The target is quinol monooxygenase YgiN from Bacteroidota.

Target sequence: MKAVKVTYTVAREFAEKNNQNIQAFLEEVKAIGDHGMRYHVFLAEDGKTFTHLSIYNNDASQKRFLALKTFLTFQQQRDENLESEPRIEALNLLHTSHAVFN

Starting nanobody, numbered sequentially along the chain: QVQLVESGGGLVQAGGSLRLSCAASESLSIFSRVGWFRQAPGPEREFVATIDSDLKRYYYRNSVKGRFTISRDNAKNTVYLQMNNMKPEDTAVYYCAAILRSATDTSEKNYYWGQGTQVTVSS

In silico complex, binder last:
Amino acid sequence: MKAVKVTYTVAREFAEKNNQNIQAFLEEVKAIGDHGMRYHVFLAEDGKTFTHLSIYNNDASQKRFLALKTFLTFQQQRDENLESEPRIEALNLLHTSHAVFN
Amino acid sequence: QVQLVESGGGLVQAGGSLRLSCAASESLSIFSRVGWFRQAPGPEREFVATIDSDLKRYYYRNSVKGRFTISRDNAKNTVYLQMNNMKPEDTAVYYCAAILRSATDTSEKNYYWGQGTQVTVSS
């Protein structure tokens, strides 16, 4: 089980498009029915700093997600509009109130 | 001990070009990220451009994308920043920065920093 936190800031005028691109790749995840990941995206009060928190049951699940065309499109467009480099943190899941996976 | 030494700063007129170099005391292969940050009077140090070697990605601050290019020469243990079409708002002290692969994350606290080189763009 593997958890990753990614934090980045985009240009304000891009923030709504970034949100739309995130919606698109999450809709693709839902459509393919992949149960090997849990993915949450948060927006800070400044309206332009995004945090993605992802949990994968294994490396193969992460690799499949990172290869989605909608996710690659999101990355390309985000990387054209950055105000901060993406900060990436590997995390250990310690506790949950509910099971993450079955 | 990791040491980073910047060179190539100076005075340039608006629209001009300048190339910064950062010589590392170690092989660049020990770093997961290398890059450039800058600090003008008053504002906090800001991201300019970085290379993430593990993800094979180049990151640029949106205000410099298309004008600045980061690159590396592994044989010379050197990171470059080519700055074209420079503007007065690019005036700052430019810092070379790097994160070791052994670091647990890519947070700013894990960066090693050079001493900085002054870049001044006159109008």

Every structure and outcome here is computed rather than measured, so each effect on binding is at best a plausible prediction.

The first variant, I99L/K109E, ranks about level with the starting nanobody. Both positions lie in the binder's CDR3 loop, and neither makes steady contact with the target before or after substitution. Binder Tyr111 stops packing against target Glu85, at no evident net cost. The starting design remains the template, the design on which the next variant is built.

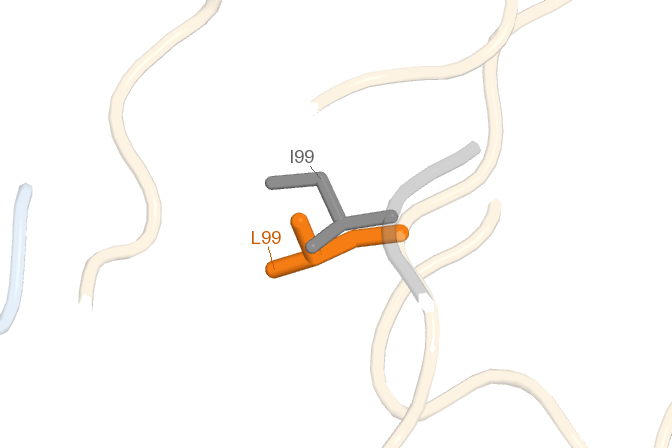
The I99L site, with the old side chain gray and the new one orange; target residues, blue in close-ups, are too distant to appear. Here and below, any dashes link polar atoms that lie close in one sampled model; the text follows the consensus of the predictions, so the two can differ.

I30S/D54V/A103K gives a predicted gain. The substitutions fall in CDR1, CDR2 and CDR3 respectively, and none of the old or new residues steadily touches the target. Binder Arg57 now sits near the similarly charged target Arg78, hardly an obvious benefit, so the contacts do not explain the result. All three substitutions enter the template.

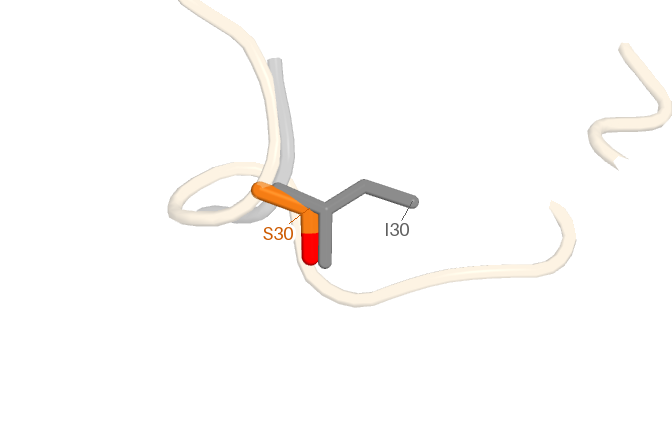
The I30S site, with no target residue near enough to draw.

D52Y/R57E is strongly disfavored by the calculation. In the template's CDR2, Arg57 forms a salt bridge with target Asp79 and both hydrogen-bonds to and rests against target Gln75, while Asp52 only grazes target Ile88. The variant cannot be placed reliably on the target. Glutamate facing Asp79 would plausibly be repelled, although the bulky new tyrosine may also contribute. Neither substitution is kept.

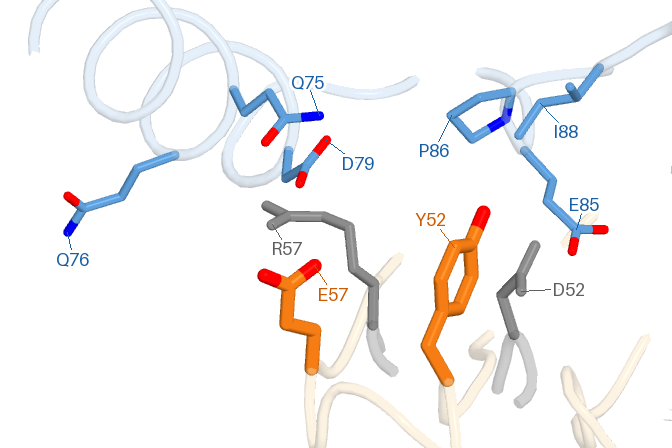
R57E and D52Y with target Gln75, Gln76, Asp79, Glu85, Pro86 and Ile88.

R33M/T104K ranks far lower than the template. Arg33, in CDR1, pairs its charge with target Glu85 and hydrogen-bonds to the backbone of target Pro86; uncharged methionine holds no lasting contact. In CDR3, Thr104 shares a backbone hydrogen bond with target Ala90, whereas Lys104 merely brushes target Glu89. Binder Thr50 also loses its hydrogen bond to Glu85, and a new salt bridge from binder Lys65 to target Glu80 does not compensate. Leaving Glu85 poorly partnered is a likely cause, though not an isolated one.

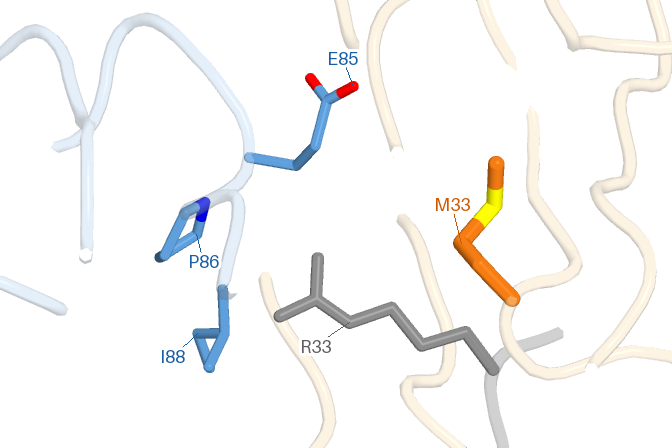
R33M beside target Glu85, Pro86 and Ile88.

For Y59N/D105S/Y111H, the predicted loss is large. The template's Tyr59, in CDR2, lies against target Asp79, Leu82 and Pro86, a surface that the smaller asparagine would struggle to cover. In CDR3, Tyr111 hydrogen-bonds to target Glu85, and Asp105 sits against target Glu89. Removing that acid pairing might seem helpful, but the variant has no dependable modelled complex in which to separate the effects.

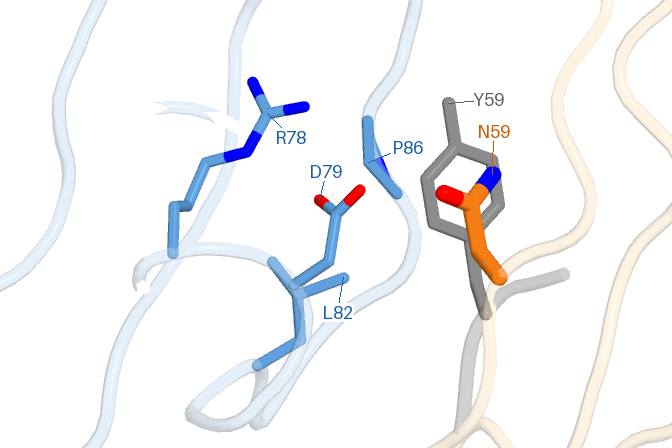
Y59N among target Arg78, Asp79, Leu82 and Pro86.

R33P/T106L is predicted to impair binding severely, and no trustworthy arrangement of the two proteins emerges. Proline cannot reproduce the bonds from binder Arg33 to target Glu85 and Pro86, and may distort the local backbone. Leucine lacks the hydroxyl of CDR3 Thr106, which hydrogen-bonds to the backbone of target Ile88. Either change could matter, and the template stays as it is.

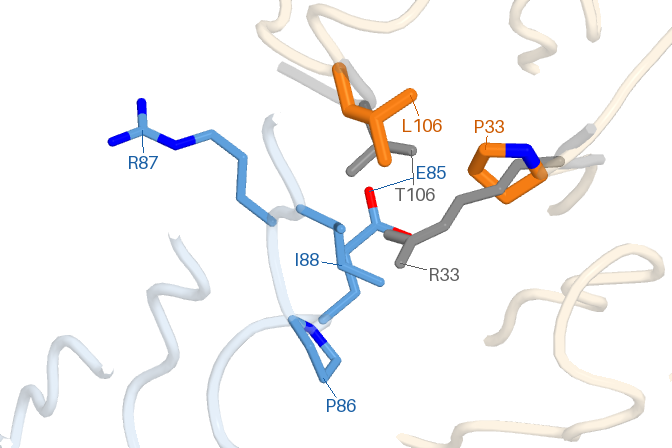
T106L and R33P laid onto the template's pose, with target Glu85, Pro86, Arg87 and Ile88.

The calculation favors N110D/Y111R. At binder position 111, tyrosine's hydrogen bond and packing with target Glu85 give way to a salt bridge, so this carboxylate now meets Arg111 as well as binder Arg33. Binder position 110 makes no steady contact in either form. Elsewhere, binder Phe47 gains packing on target Leu82, while binder Ser107 eases away from target Arg87. Better charge pairing is the likeliest explanation, though the substitutions are not tested separately. Both join the template.

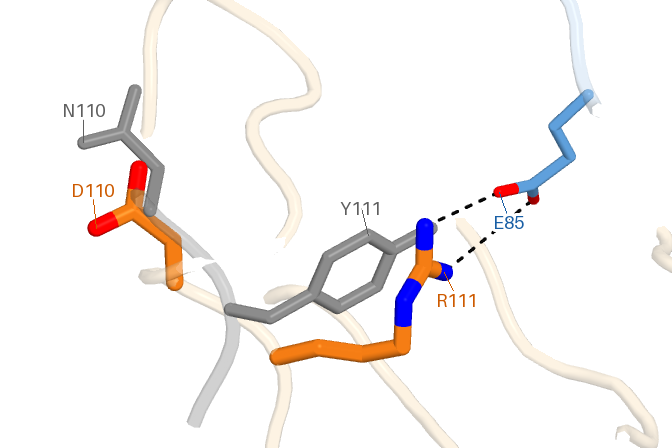
Y111R and N110D with target Glu85.

Y58L/R111I brings a large predicted loss. Isoleucine has no charge, and the salt bridge from binder position 111 to target Glu85 disappears. In CDR2, Tyr58 only skims target Asp79 and leucine holds no contact, but neighboring binder Tyr60 also loses its backbone hydrogen bond to Asp79. The result fits a preference for a polar partner at Glu85, with a possible added cost from disturbing CDR2.

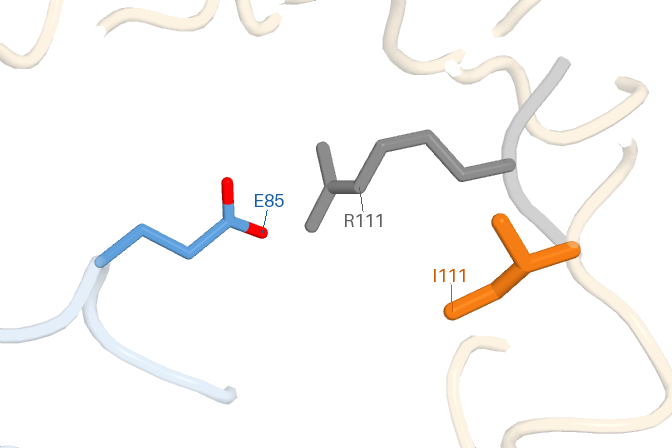
R111I with target Glu85.

R33S/Y59R/D105M ranks much lower, with no reliable placement on the target. Serine is short and neutral where binder Arg33 reaches target Glu85, and a flexible, charged arginine replaces the binder ring that covers target Leu82 and Pro86. Methionine removes the binder's negative charge beside target Glu89, but any benefit is outweighed. The variant is set aside.

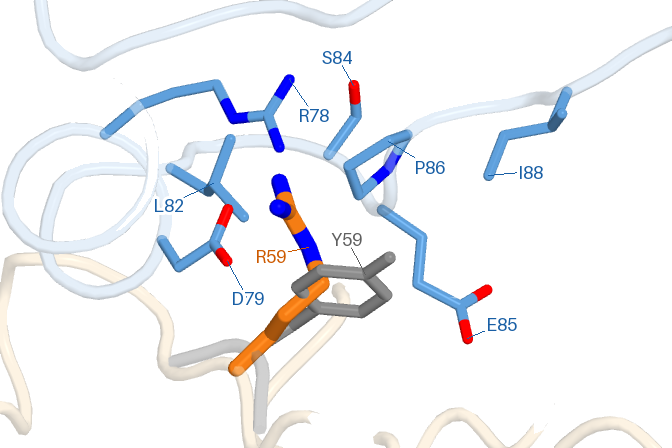
Y59R laid onto the template's pose, with target residues including Asp79, Leu82, Glu85 and Pro86.

T106M/S107Y is disfavored by the calculation. Binder Thr106 hydrogen-bonds to the backbone of target Ile88, whereas methionine leans on target Arg87. Binder Ser107 scarcely reaches Arg87, whereas tyrosine lies against both it and target Glu89. Meanwhile, binder Phe47 leaves target Leu82, and binder Tyr60 loses its backbone bond to target Asp79. Extra bulk in CDR3 apparently does not repay the contacts given up.

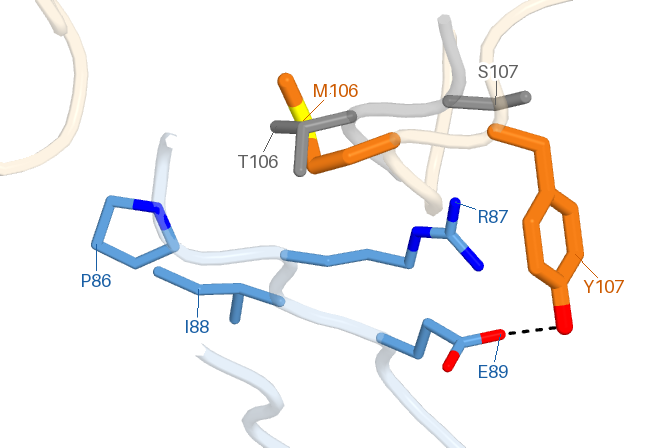
T106M and S107Y alongside target Pro86, Arg87, Ile88 and Glu89.

Y58F/Y59N is predicted to impair binding greatly. Binder Asn59 only brushes target Leu82, Glu85 and Pro86, in place of tyrosine's packing across target Asp79, Leu82 and Pro86. The backbone bond from binder Tyr60 to Asp79 goes too. Because Y58F removes just a hydroxyl from a marginal contact, the missing ring at position 59 is the more probable cause.

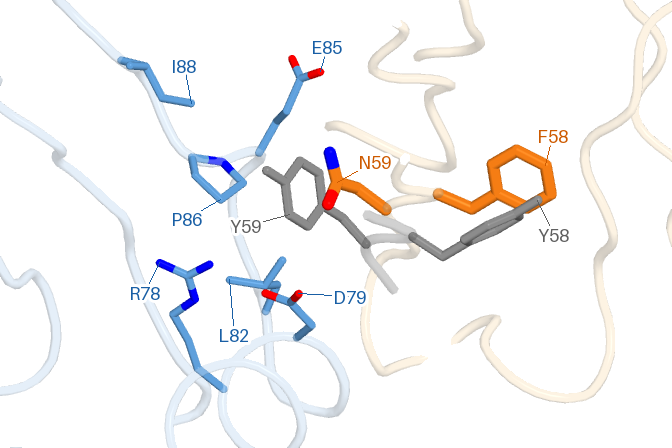
Y59N and Y58F with target residues including Asp79, Leu82, Glu85 and Pro86.

With R57T/T106P, the design ranks lower. Binder Thr57 retains none of arginine's contacts with Gln75 and Asp79 on the target helix. Binder Pro106 makes a backbone hydrogen bond to target Arg87 in place of threonine's bond to target Ile88. The loss is milder than with D52Y/R57E, which would fit a neutral residue being easier to tolerate near Asp79 than an acid, but the accompanying substitutions and templates differ.

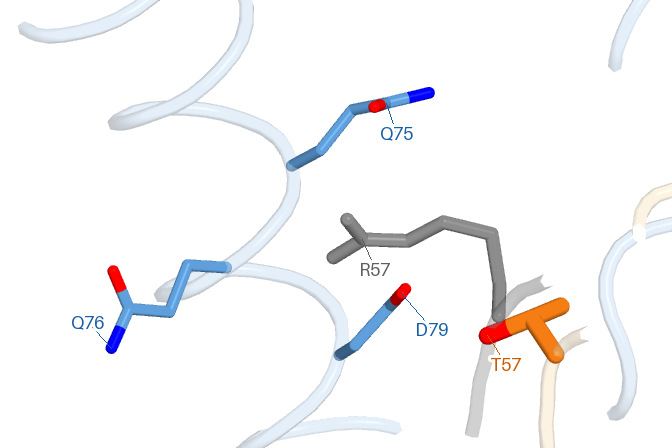
R57T near target Gln75, Gln76 and Asp79.

The calculation heavily disfavors D52L/Y59H/R111F and finds no convincing bound arrangement. Phenylalanine cannot replace the salt bridge from binder Arg111 to target Glu85. Histidine offers target Leu82 and Pro86 a smaller, more polar ring than binder Tyr59, while leucine replaces an Asp52 that hardly reaches target Ile88. With several sites altered, blame cannot be divided.

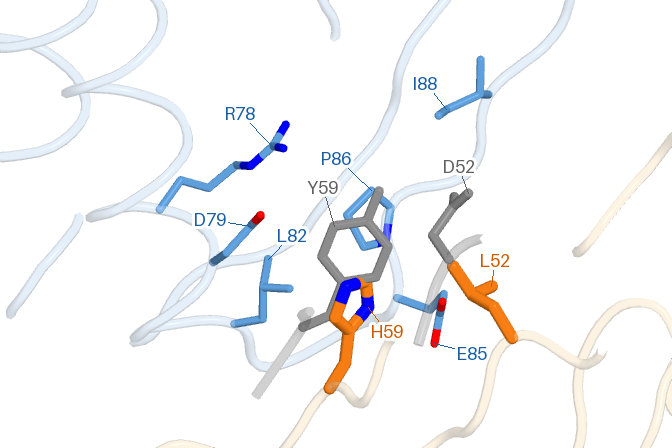
Y59H and D52L with target residues including Asp79, Leu82, Pro86 and Ile88.

D52A/Y59H also ranks far lower and lacks a dependable pose. Binder Arg111 is retained here, so keeping it is not enough. Histidine may be a poor substitute for binder Tyr59 against target Leu82 and Pro86. However, every variant that replaces binder Asp52 has also fared badly, so its light contact does not prove it dispensable.

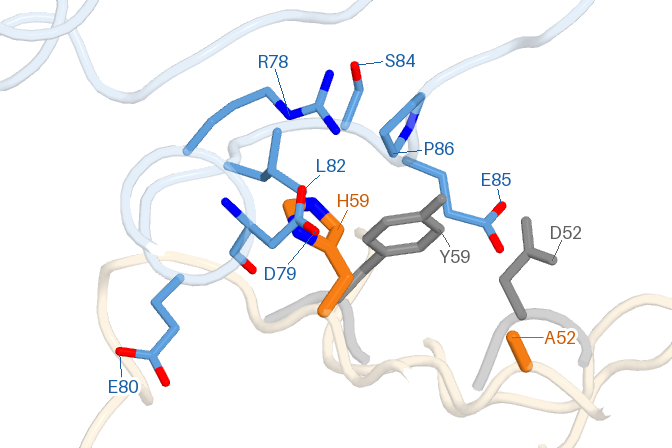
Y59H and D52A laid onto the template's pose, with target residues including Asp79, Leu82 and Pro86.

S53L/K109E is predicted to improve binding. Neither binder position, 53 in CDR2 or 109 in CDR3, steadily contacts the target before or after, and the only contact change is that binder Tyr60 stops packing against target Glu80. The contacts leave the gain unexplained. K109E made no clear difference alongside I99L on an earlier template, but that does not isolate Leu53 as the cause. Both substitutions are carried forward.

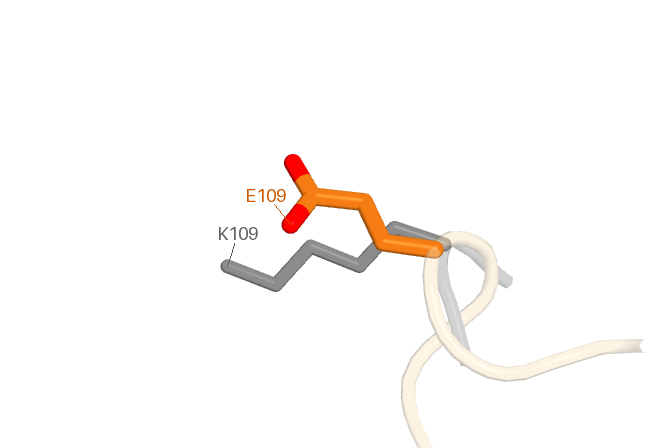
The K109E site, with no target residue within drawing range.

R33N/Y58L yields a predicted loss. Binder Asn33 still hydrogen-bonds to target Glu85, but lacks arginine's salt bridge and its bond to the backbone of target Pro86. Binder Leu58 grazes target Asp79 much as tyrosine does. The surviving polar contact may explain why this loss is smaller than in the other variants replacing Arg33. The template is unchanged.

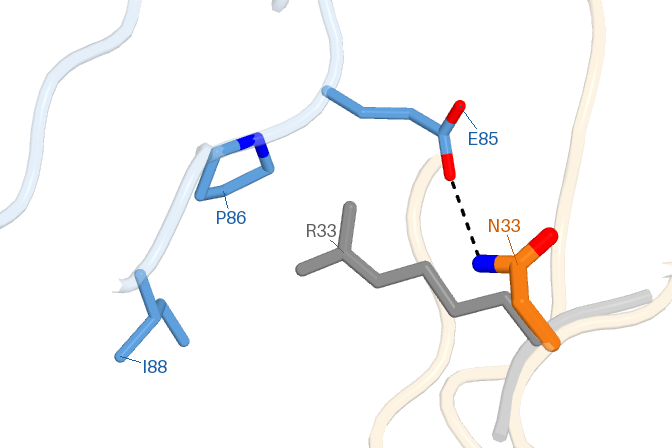
R33N beside target Glu85, Pro86 and Ile88.

The best design overall carries I30S/S53L/D54V/A103K/K109E/N110D/Y111R. It ranks far higher than the start, and its interface is predicted with confidence.

Final sequence: QVQLVESGGGLVQAGGSLRLSCAASESLSSFSRVGWFRQAPGPEREFVATIDLVLKRYYYRNSVKGRFTISRDNAKNTVYLQMNNMKPEDTAVYYCAAILRSKTDTSEEDRYWGQGTQVTVSS

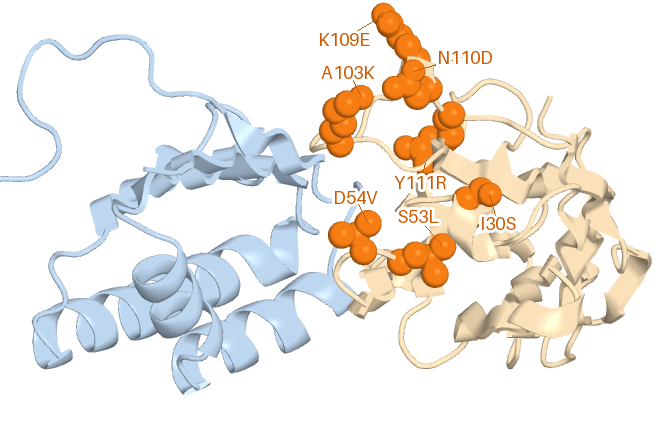
The whole final complex, with the target pale blue, the binder pale orange and side chains that differ from the start as orange spheres.

The predictions favor a binder that meets this target's acidic helix and loop with well-placed positive and polar side chains. Target Glu85 is best served by arginines at binder positions 33 and 111, supported by a hydrogen bond from binder Thr50. Target Gln75 and Asp79 suit arginine at binder position 57, and the patch formed by target Asp79, Leu82 and Pro86 suits tyrosine at position 59. The binder's framework also contributes, although it is never varied: Phe47 packs against the target loop, while Tyr60, Arg61 and Asn62 hydrogen-bond to the target backbone.

The calculation disfavors variants that remove those arginines, shrink Tyr59 or replace Asp52. It also disfavors those with nonpolar replacements for binder Thr106, even though that residue is not among the final design's steady contacts. Since substitutions always come in groups, these preferences are inferences. Together they suggest preserving the charged and aromatic core while exploring positions outside the interface, where predicted gains can arise without an evident explanation in the contacts.